Designing a nanobody against PilT

The site on twitching motility protein PilT from Bacteroidota poses a mixed chemical problem. Its helices and loops place greasy leucines and phenylalanines beside serines, charged groups and exposed backbone. A binder has to cover the greasy parts while replacing the hydrogen bonds that the polar parts would otherwise make with water.

The target sequence: MNGRFLLDTNAVIGLLSGNAALLQLLKGAKWIGISVIVELEFLSFPQLSDSDAKLFAQFKSRVETISLDSTNEDLLQNIVRIRQKSKIKLPDAIIAATAMNENAALVSNDVSFNRIDHLNLLTF

The starting nanobody: EVQLVESGGGLVQAGGSLRLSCAASGSISDLNVMGWYRQAPGKQRVVVASILRSGIADYSNSVKGRFTISRDNAKNTVYLQMNSLKPEDTAVYYCWLRLGFWEQYWGQGTQVTVSS

Predicted complex (target, then binder):
Amino acid sequence: MNGRFLLDTNAVIGLLSGNAALLQLLKGAKWIGISVIVELEFLSFPQLSDSDAKLFAQFKSRVETISLDSTNEDLLQNIVRIRQKSKIKLPDAIIAATAMNENAALVSNDVSFNRIDHLNLLTF
Amino acid sequence: EVQLVESGGGLVQAGGSLRLSCAASGSISDLNVMGWYRQAPGKQRVVVASILRSGIADYSNSVKGRFTISRDNAKNTVYLQMNSLKPEDTAVYYCWLRLGFWEQYWGQGTQVTVSS
């Protein structure tokens, strides 16, 4: 492992909640990131409290948030390819492509990601 | 000072149910997470479930589908409904509260014993 981890929304929830297995998995990480899609999914929870939004903001200040930028042609092409081949939902394709483009393991318990070739998936 | 008072542990046969409660008192800011950890004999303390103030919950894989965590923010109380209990669920269960990212508080623990 290269110490680079990209977290999906459920992994972020687990980390914010103090999940010890996640903390141990990420111990010694050289880089931790999220897709901007994960930020949007978390902040869009119905009735999200101000305190939970603050907790997320503190987490976000410690990690890299990867934008979906139209000038990043490699990322956009990989998202399209994953969608065409695996029939996975667009948000998941963005998250998976982001992990691959960042040379990072995707940390997720969503087994639907197993359908994506060459994705390094780590469960927790 | 924060104090956590657990209740609801005990002895139950496999397949049975228990409900744990934990009331937190003292100076509790809204920026908090509540949950339950457990420690089986000879093992380290591990997370069972936790819940954000919004009701967003996280579960360990070993309890997902069988346990349900909930909270009452007005009472600063967290609950753990434990169904379909198995002997491997036998442990001391600790109520847990985290303020922000750093301040952790623990209850004294309540024994849950599941006999076969």
């Amino acid at each position: 492992m290269n110490g680079r981890f990209l977290l999906d929304t459920n992994a972020v929830i687990g980390l914010l909640s103090g999940n010890a297995a996640l903390l141990q998995l990420l111990k010694g990480a050289k880089w931790i990131g999220i897709s901007v899609i994960v930020e949007l999914e978390f902040l869009s929870f119905p009735q999200l409290s101000d305190s939970d939004a603050k907790l997320f903001a503190q987490f976000k200040s410690r990690v890299e948030t990867i934008s979906l930028d139209s000038t990043n042609e490699d990322l956009l092409q990989n998202i399209v390819r994953i969608r065409q081949k695996s029939k996975i939902k667009l948000p998941d394709a963005i998250i998976a492509a982001t992990a691959m483009n960042e040379n990072a393991a995707l940390v997720s318990n969503d087994v639907s990601f197993n359908r994506i070739d060459h994705l390094n998936l780590l469960t927790f | 000072e924060v104090q956590l008072v657990e209740s609801g542990g005990g002895l139950v046969q496999a397949g049975g149910s228990l409900r744990l409660s934990c009331a937190a008192s003292g100076s509790i800011s809204d920026l908090n997470v509540m949950g339950w950890y457990r420690q089986a004999p000879g093992k380290q303390r591990v997370v069972v479930a936790s819940i954000l103030r919004s009701g967003i919950a996280d579960y360990s894989n070993s309890v997902k589908g069988r346990f349900t965590i909930s909270r009452d923010n007005a009472k600063n109380t967290v609950y753990l409904q434990m169904n379909s209990l198995k002997p491997e669920d036998t442990a001391v269960y600790y109520c847990w509260l985290r303020l922000g990212f750093w301040e952790q508080y623990w209850g004294q623990g309540t024994q849950v014993t599941v006999s076969s």

Numbering runs sequentially along each chain, with no antibody scheme. Every structure and effect here comes from comparing computed models, and none is measured. Each variant is made from the best design so far and judged against it.

We begin with V33I and R53S. Binder V33, in CDR1, rests on target S17, while R53, in CDR2, grazes target S49, S51 and D52. The pair seems to diminish predicted affinity sharply. No reliable binding arrangement emerges, so contacts cannot say which edit is responsible.

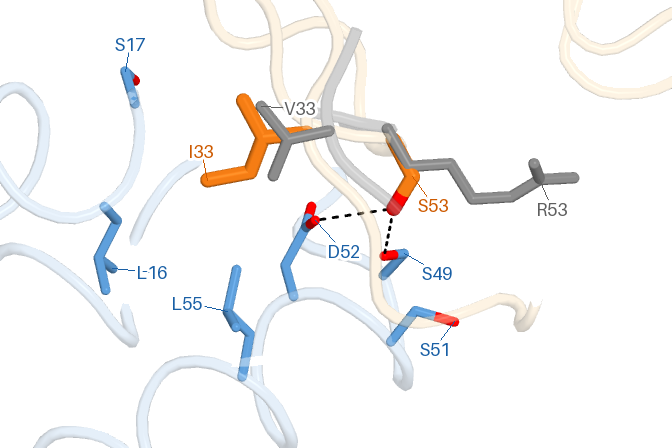
V33I and R53S near target S17, S49, S51 and D52, with old side chains gray, new ones orange and target residues blue. The close-ups each come from a single predicted structure, whose polar contacts are dashed; the discussion ignores those that don't recur across predictions.

Next come L52W and R53G. Binder L52 lies against target F42 and D52, beside the lightly engaged R53. With both in place, modelled binding is weaker than for the starting design, and the nanobody's placement is uncertain. Tryptophan may be too bulky, or glycine may loosen the loop.

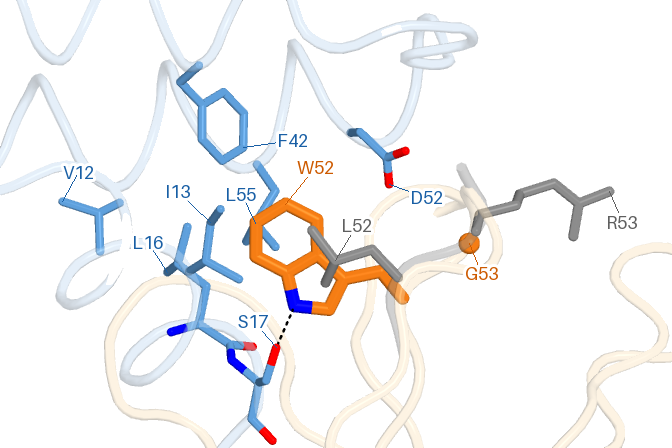
L52W and R53G near target L16, F42, D52 and L55.

L52F changes the same leucine, and D58Y replaces an aspartate that touches target G14 and hydrogen bonds to N19. These edits are expected to raise affinity, and both are carried forward. Binder F52 meets target L16, D52 and L55, while Y58 keeps the bond to target N19 and covers I13, G14 and S17. The rings plausibly bury more surface while preserving a polar link, though their contributions cannot be separated.

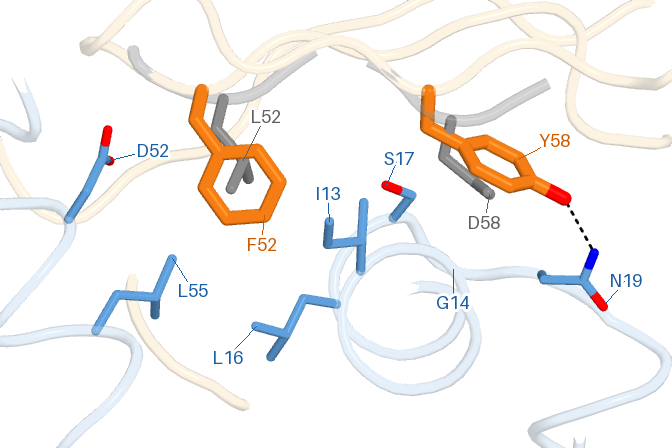
L52F and D58Y with target I13, G14, L16, S17, N19, D52 and L55.

S50T and R98F alter a serine that hydrogen bonds to target S17 and an arginine that bonds to the backbone of target L16. The variant is predicted to be a badly compromised binder, with no dependable complex. Phenylalanine cannot donate arginine's hydrogen bond, and threonine's extra methyl may crowd its neighbours.

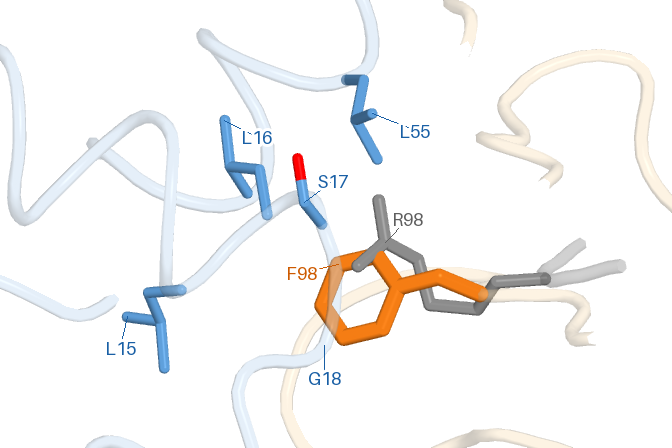
R98F beside target L16, S17 and G18.

Y58Q removes the new ring over target I13, G14 and S17, and W96K replaces a CDR3 tryptophan resting on target S17. Computed affinity falls steeply. The glutamine retains only the contact with target I13, and the lysine bonds to the backbone of target G18. That bond apparently cannot repay the lost aromatic packing and link to target N19.

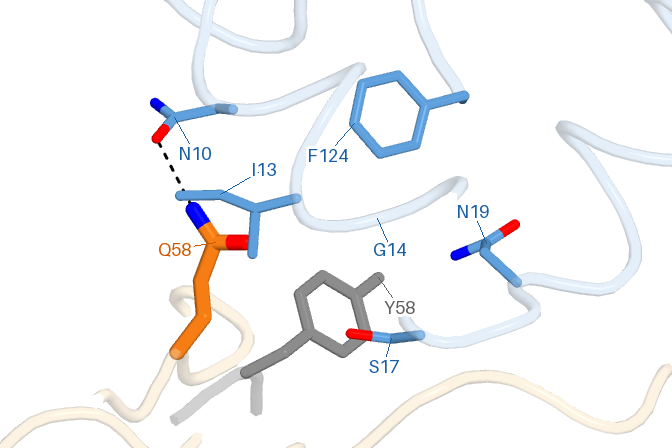
Y58Q near target I13, G14, S17 and N19.

Y58H changes that tyrosine again, while F101L shrinks a CDR3 residue touching target L16, F59 and R62. With these edits, predicted binding is much weaker than for the best design so far. The model finds no convincing fit. Histidine may be a poor substitute for the longer tyrosine, but the pair does not isolate it.

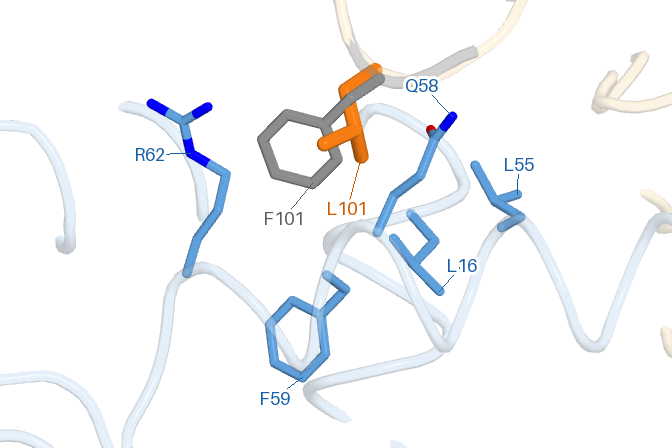
F101L near target L16, Q58, F59 and R62.

S50D and F52A replace the serine bonded to target S17 and the ring against target L16, D52 and L55. They are expected to lower affinity greatly, and the geometry is unresolved. Alanine probably leaves a hollow, while aspartate may bury a charge without a partner.

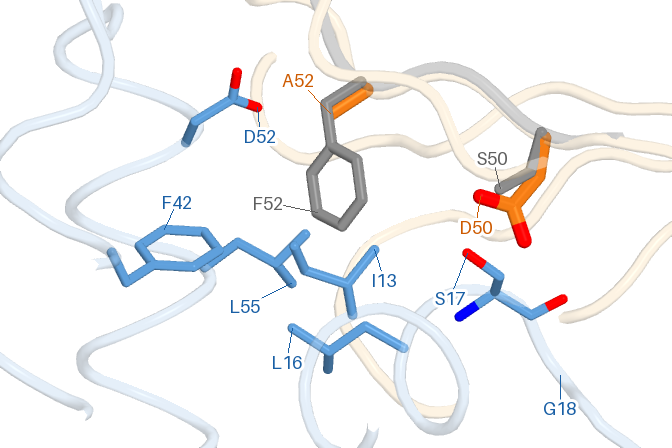
F52A and S50D laid onto the earlier design's pose, near target L16, S17, D52 and L55.

L31V and I56L exchange one greasy side chain for another. Binder L31 touches target S51 and K54, and I56 sits on target I13 and F45. The variant behaves as a poorer binder in the model. Both residues keep those partners, and V31 adds target L55, but binder S54 loses its hydrogen bonds to target S49. Small changes in shape may disturb polar contacts nearby.

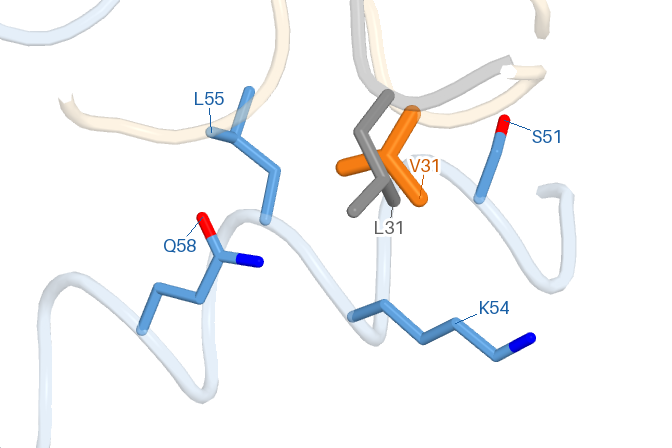
L31V beside target S51, K54 and L55.

L31I revisits the leucine on target S51 and K54, and S54D changes the serine bonded to target S49 and D52. Together they seem to cut predicted affinity severely, leaving no trustworthy structure. Repulsion between the new aspartate and target D52 is a plausible cause.

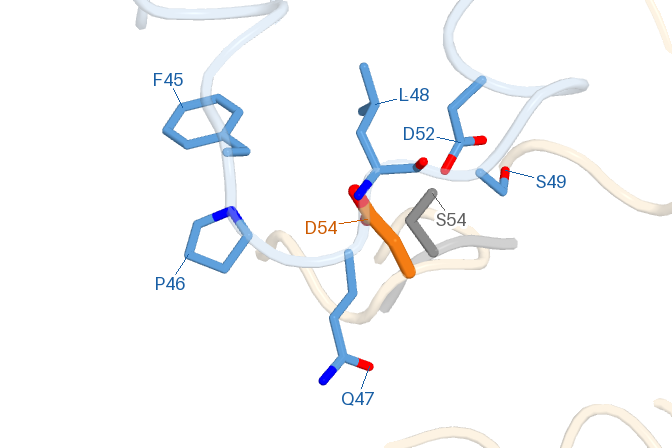
S54D near target L48, S49 and D52.

I56R replaces the isoleucine on target I13 and F45, and Y58H the tyrosine bonded to target N19. With both in place, computed binding is far weaker, and the nanobody has no clear seat. Arginine brings charge to a greasy patch, which may add to any cost of losing the tyrosine.

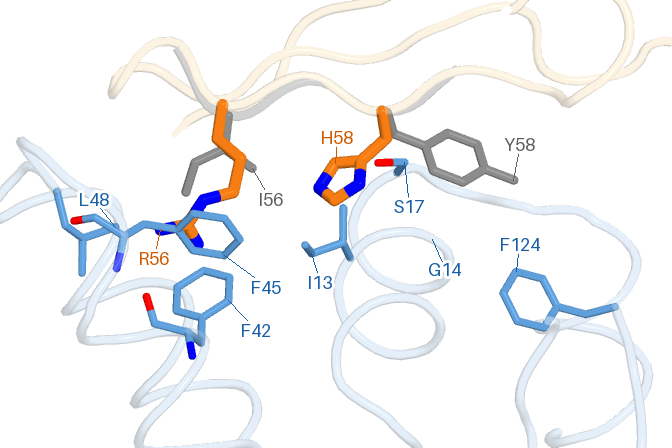
Y58H and I56R laid onto the earlier design's pose, near target I13, G14, S17 and F45.

F52L restores leucine in place of the ring on target L16, D52 and L55, while F101Y adds a hydroxyl to the ring on target L16, F59 and R62. Affinity is expected to drop a long way, and the new contacts are uncertain. Leucine served in the starting design, so an awkwardly buried hydroxyl is a suspect alongside reduced packing.

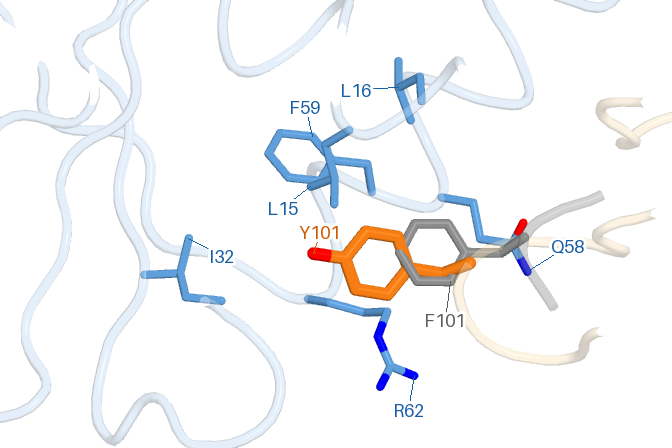
F101Y near target L16, Q58, F59 and R62.

V33I now comes with R98K. Binder V33 only brushes target L16 and L55 at this stage, while R98 leans on target L16 and bonds to its backbone. The variant is predicted to be a greatly improved binder, and both edits are kept. I33 settles against target L16 and L55, and binder F52 gains target F42, although K98 loses the backbone bond. Better filling of the greasy patch is the likely benefit. The earlier result with V33I may therefore reflect R53S or the different surrounding residues.

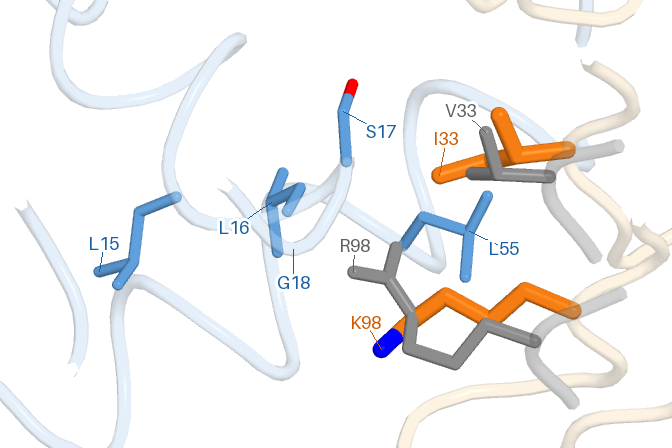
R98K and V33I with target L16, S17 and L55.

L31F enlarges the leucine on target S51, K54 and L55, and S54P replaces the serine bonded to target S49 and D52. Predicted affinity drops sharply, with no credible docking. Proline lacks both serine's hydroxyl and its backbone NH, so it probably dismantles those bonds. The phenylalanine may also be too large.

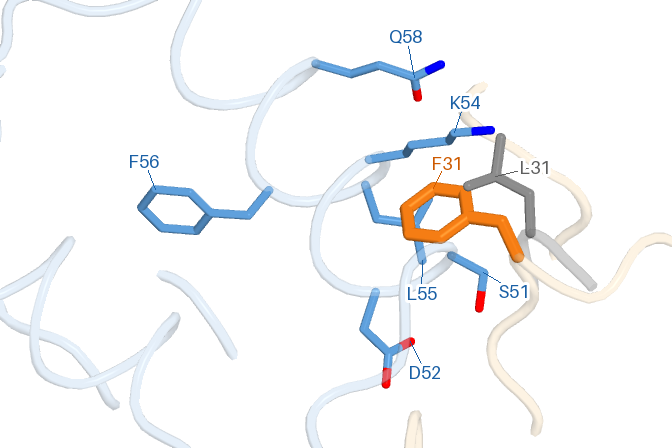
L31F laid onto the earlier design's pose, near target S51, K54 and L55.

S50G and Y58F each remove a hydroxyl, from residues that hydrogen bond to target S17 and N19 respectively. With them, modelled binding is much weaker than for the best design so far. No arrangement is well supported, but the chemistry suggests that at least one hydroxyl matters.

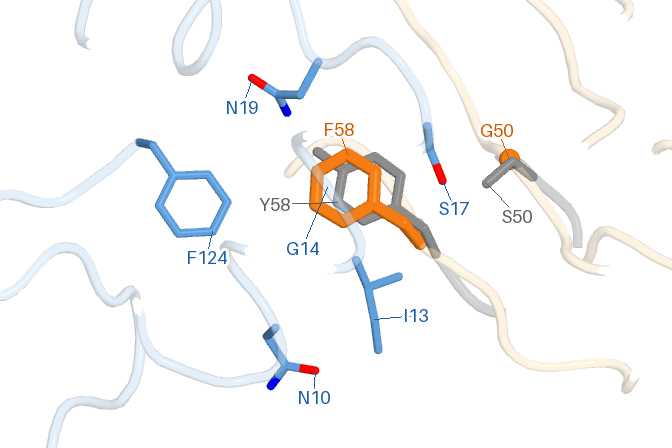
Y58F and S50G near target G14, S17 and N19.

A57T changes an alanine that skims target I13, and F101L replaces the ring now against target Q58, F59 and R62. The pair is expected to raise affinity and is carried forward. T57 remains peripheral, L101 keeps target Q58 and F59, and binder K98 gains a bond to the backbone of target L16. Other contacts are lost, so the structure does not clearly explain the gain. Leucine's acceptance here casts suspicion on Y58H in the earlier pairing.

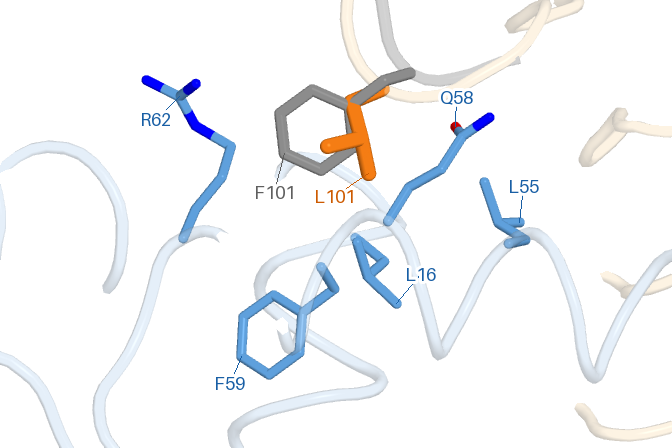
F101L with target L55, Q58, F59 and R62.

Y58S and L101I change the tyrosine over target G14, S17 and N19 and the leucine on target Q58 and F59. The variant is modelled as a weaker binder. The serine hardly reaches the target, while I101 touches target Q58 and R62 and bonds to the former through its backbone. Losing the tyrosine's coverage, or the contact with target F59, probably outweighs that bond.

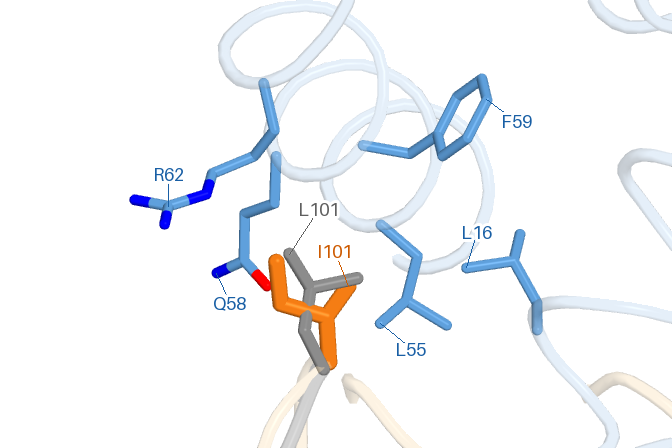
L101I near target Q58, F59 and R62.

The best design overall carries V33I, L52F, A57T, D58Y, R98K and F101L. It is predicted to bind far better than the start, with a confidently modelled interface.

Its sequence: EVQLVESGGGLVQAGGSLRLSCAASGSISDLNIMGWYRQAPGKQRVVVASIFRSGITYYSNSVKGRFTISRDNAKNTVYLQMNSLKPEDTAVYYCWLKLGLWEQYWGQGTQVTVSS

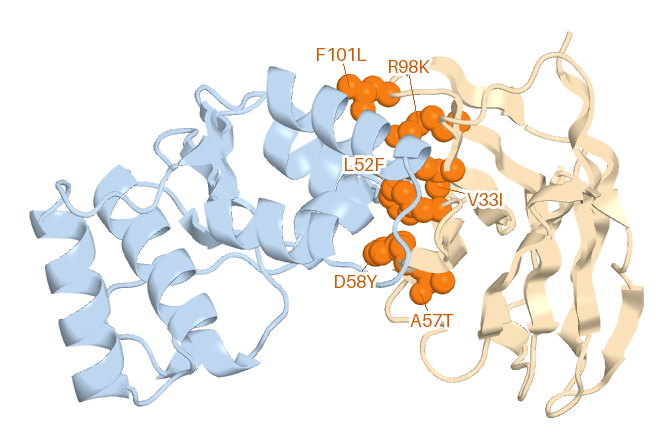
The whole final complex, with the target pale blue, the binder pale orange and side chains that differ from the start as orange spheres.

For this target, the predictions favor well-sized hydrophobic side chains at the centre: binder I33 and F52 over target L16 and L55, binder I56 against target I13, F42 and F45, and binder L101 on target Q58 and F59. Binder L31 and W96 extend the packing. Around these, they favor neutral hydroxyls, with binder S50 bonding to target S17, S54 to target S49 and D52, and Y58 to target N19. Lysine at binder position 98 can reach the backbone of target L16.

Because the edits came in pairs, advice on any single position is an inference. With that caution, the predictions favor keeping the tyrosine at binder position 58 and avoiding new charges at 50, 54, 56 and 96. They also argue against proline at 54, a tiny or oversized residue at 52, and shortening binder R53, however light its contacts look.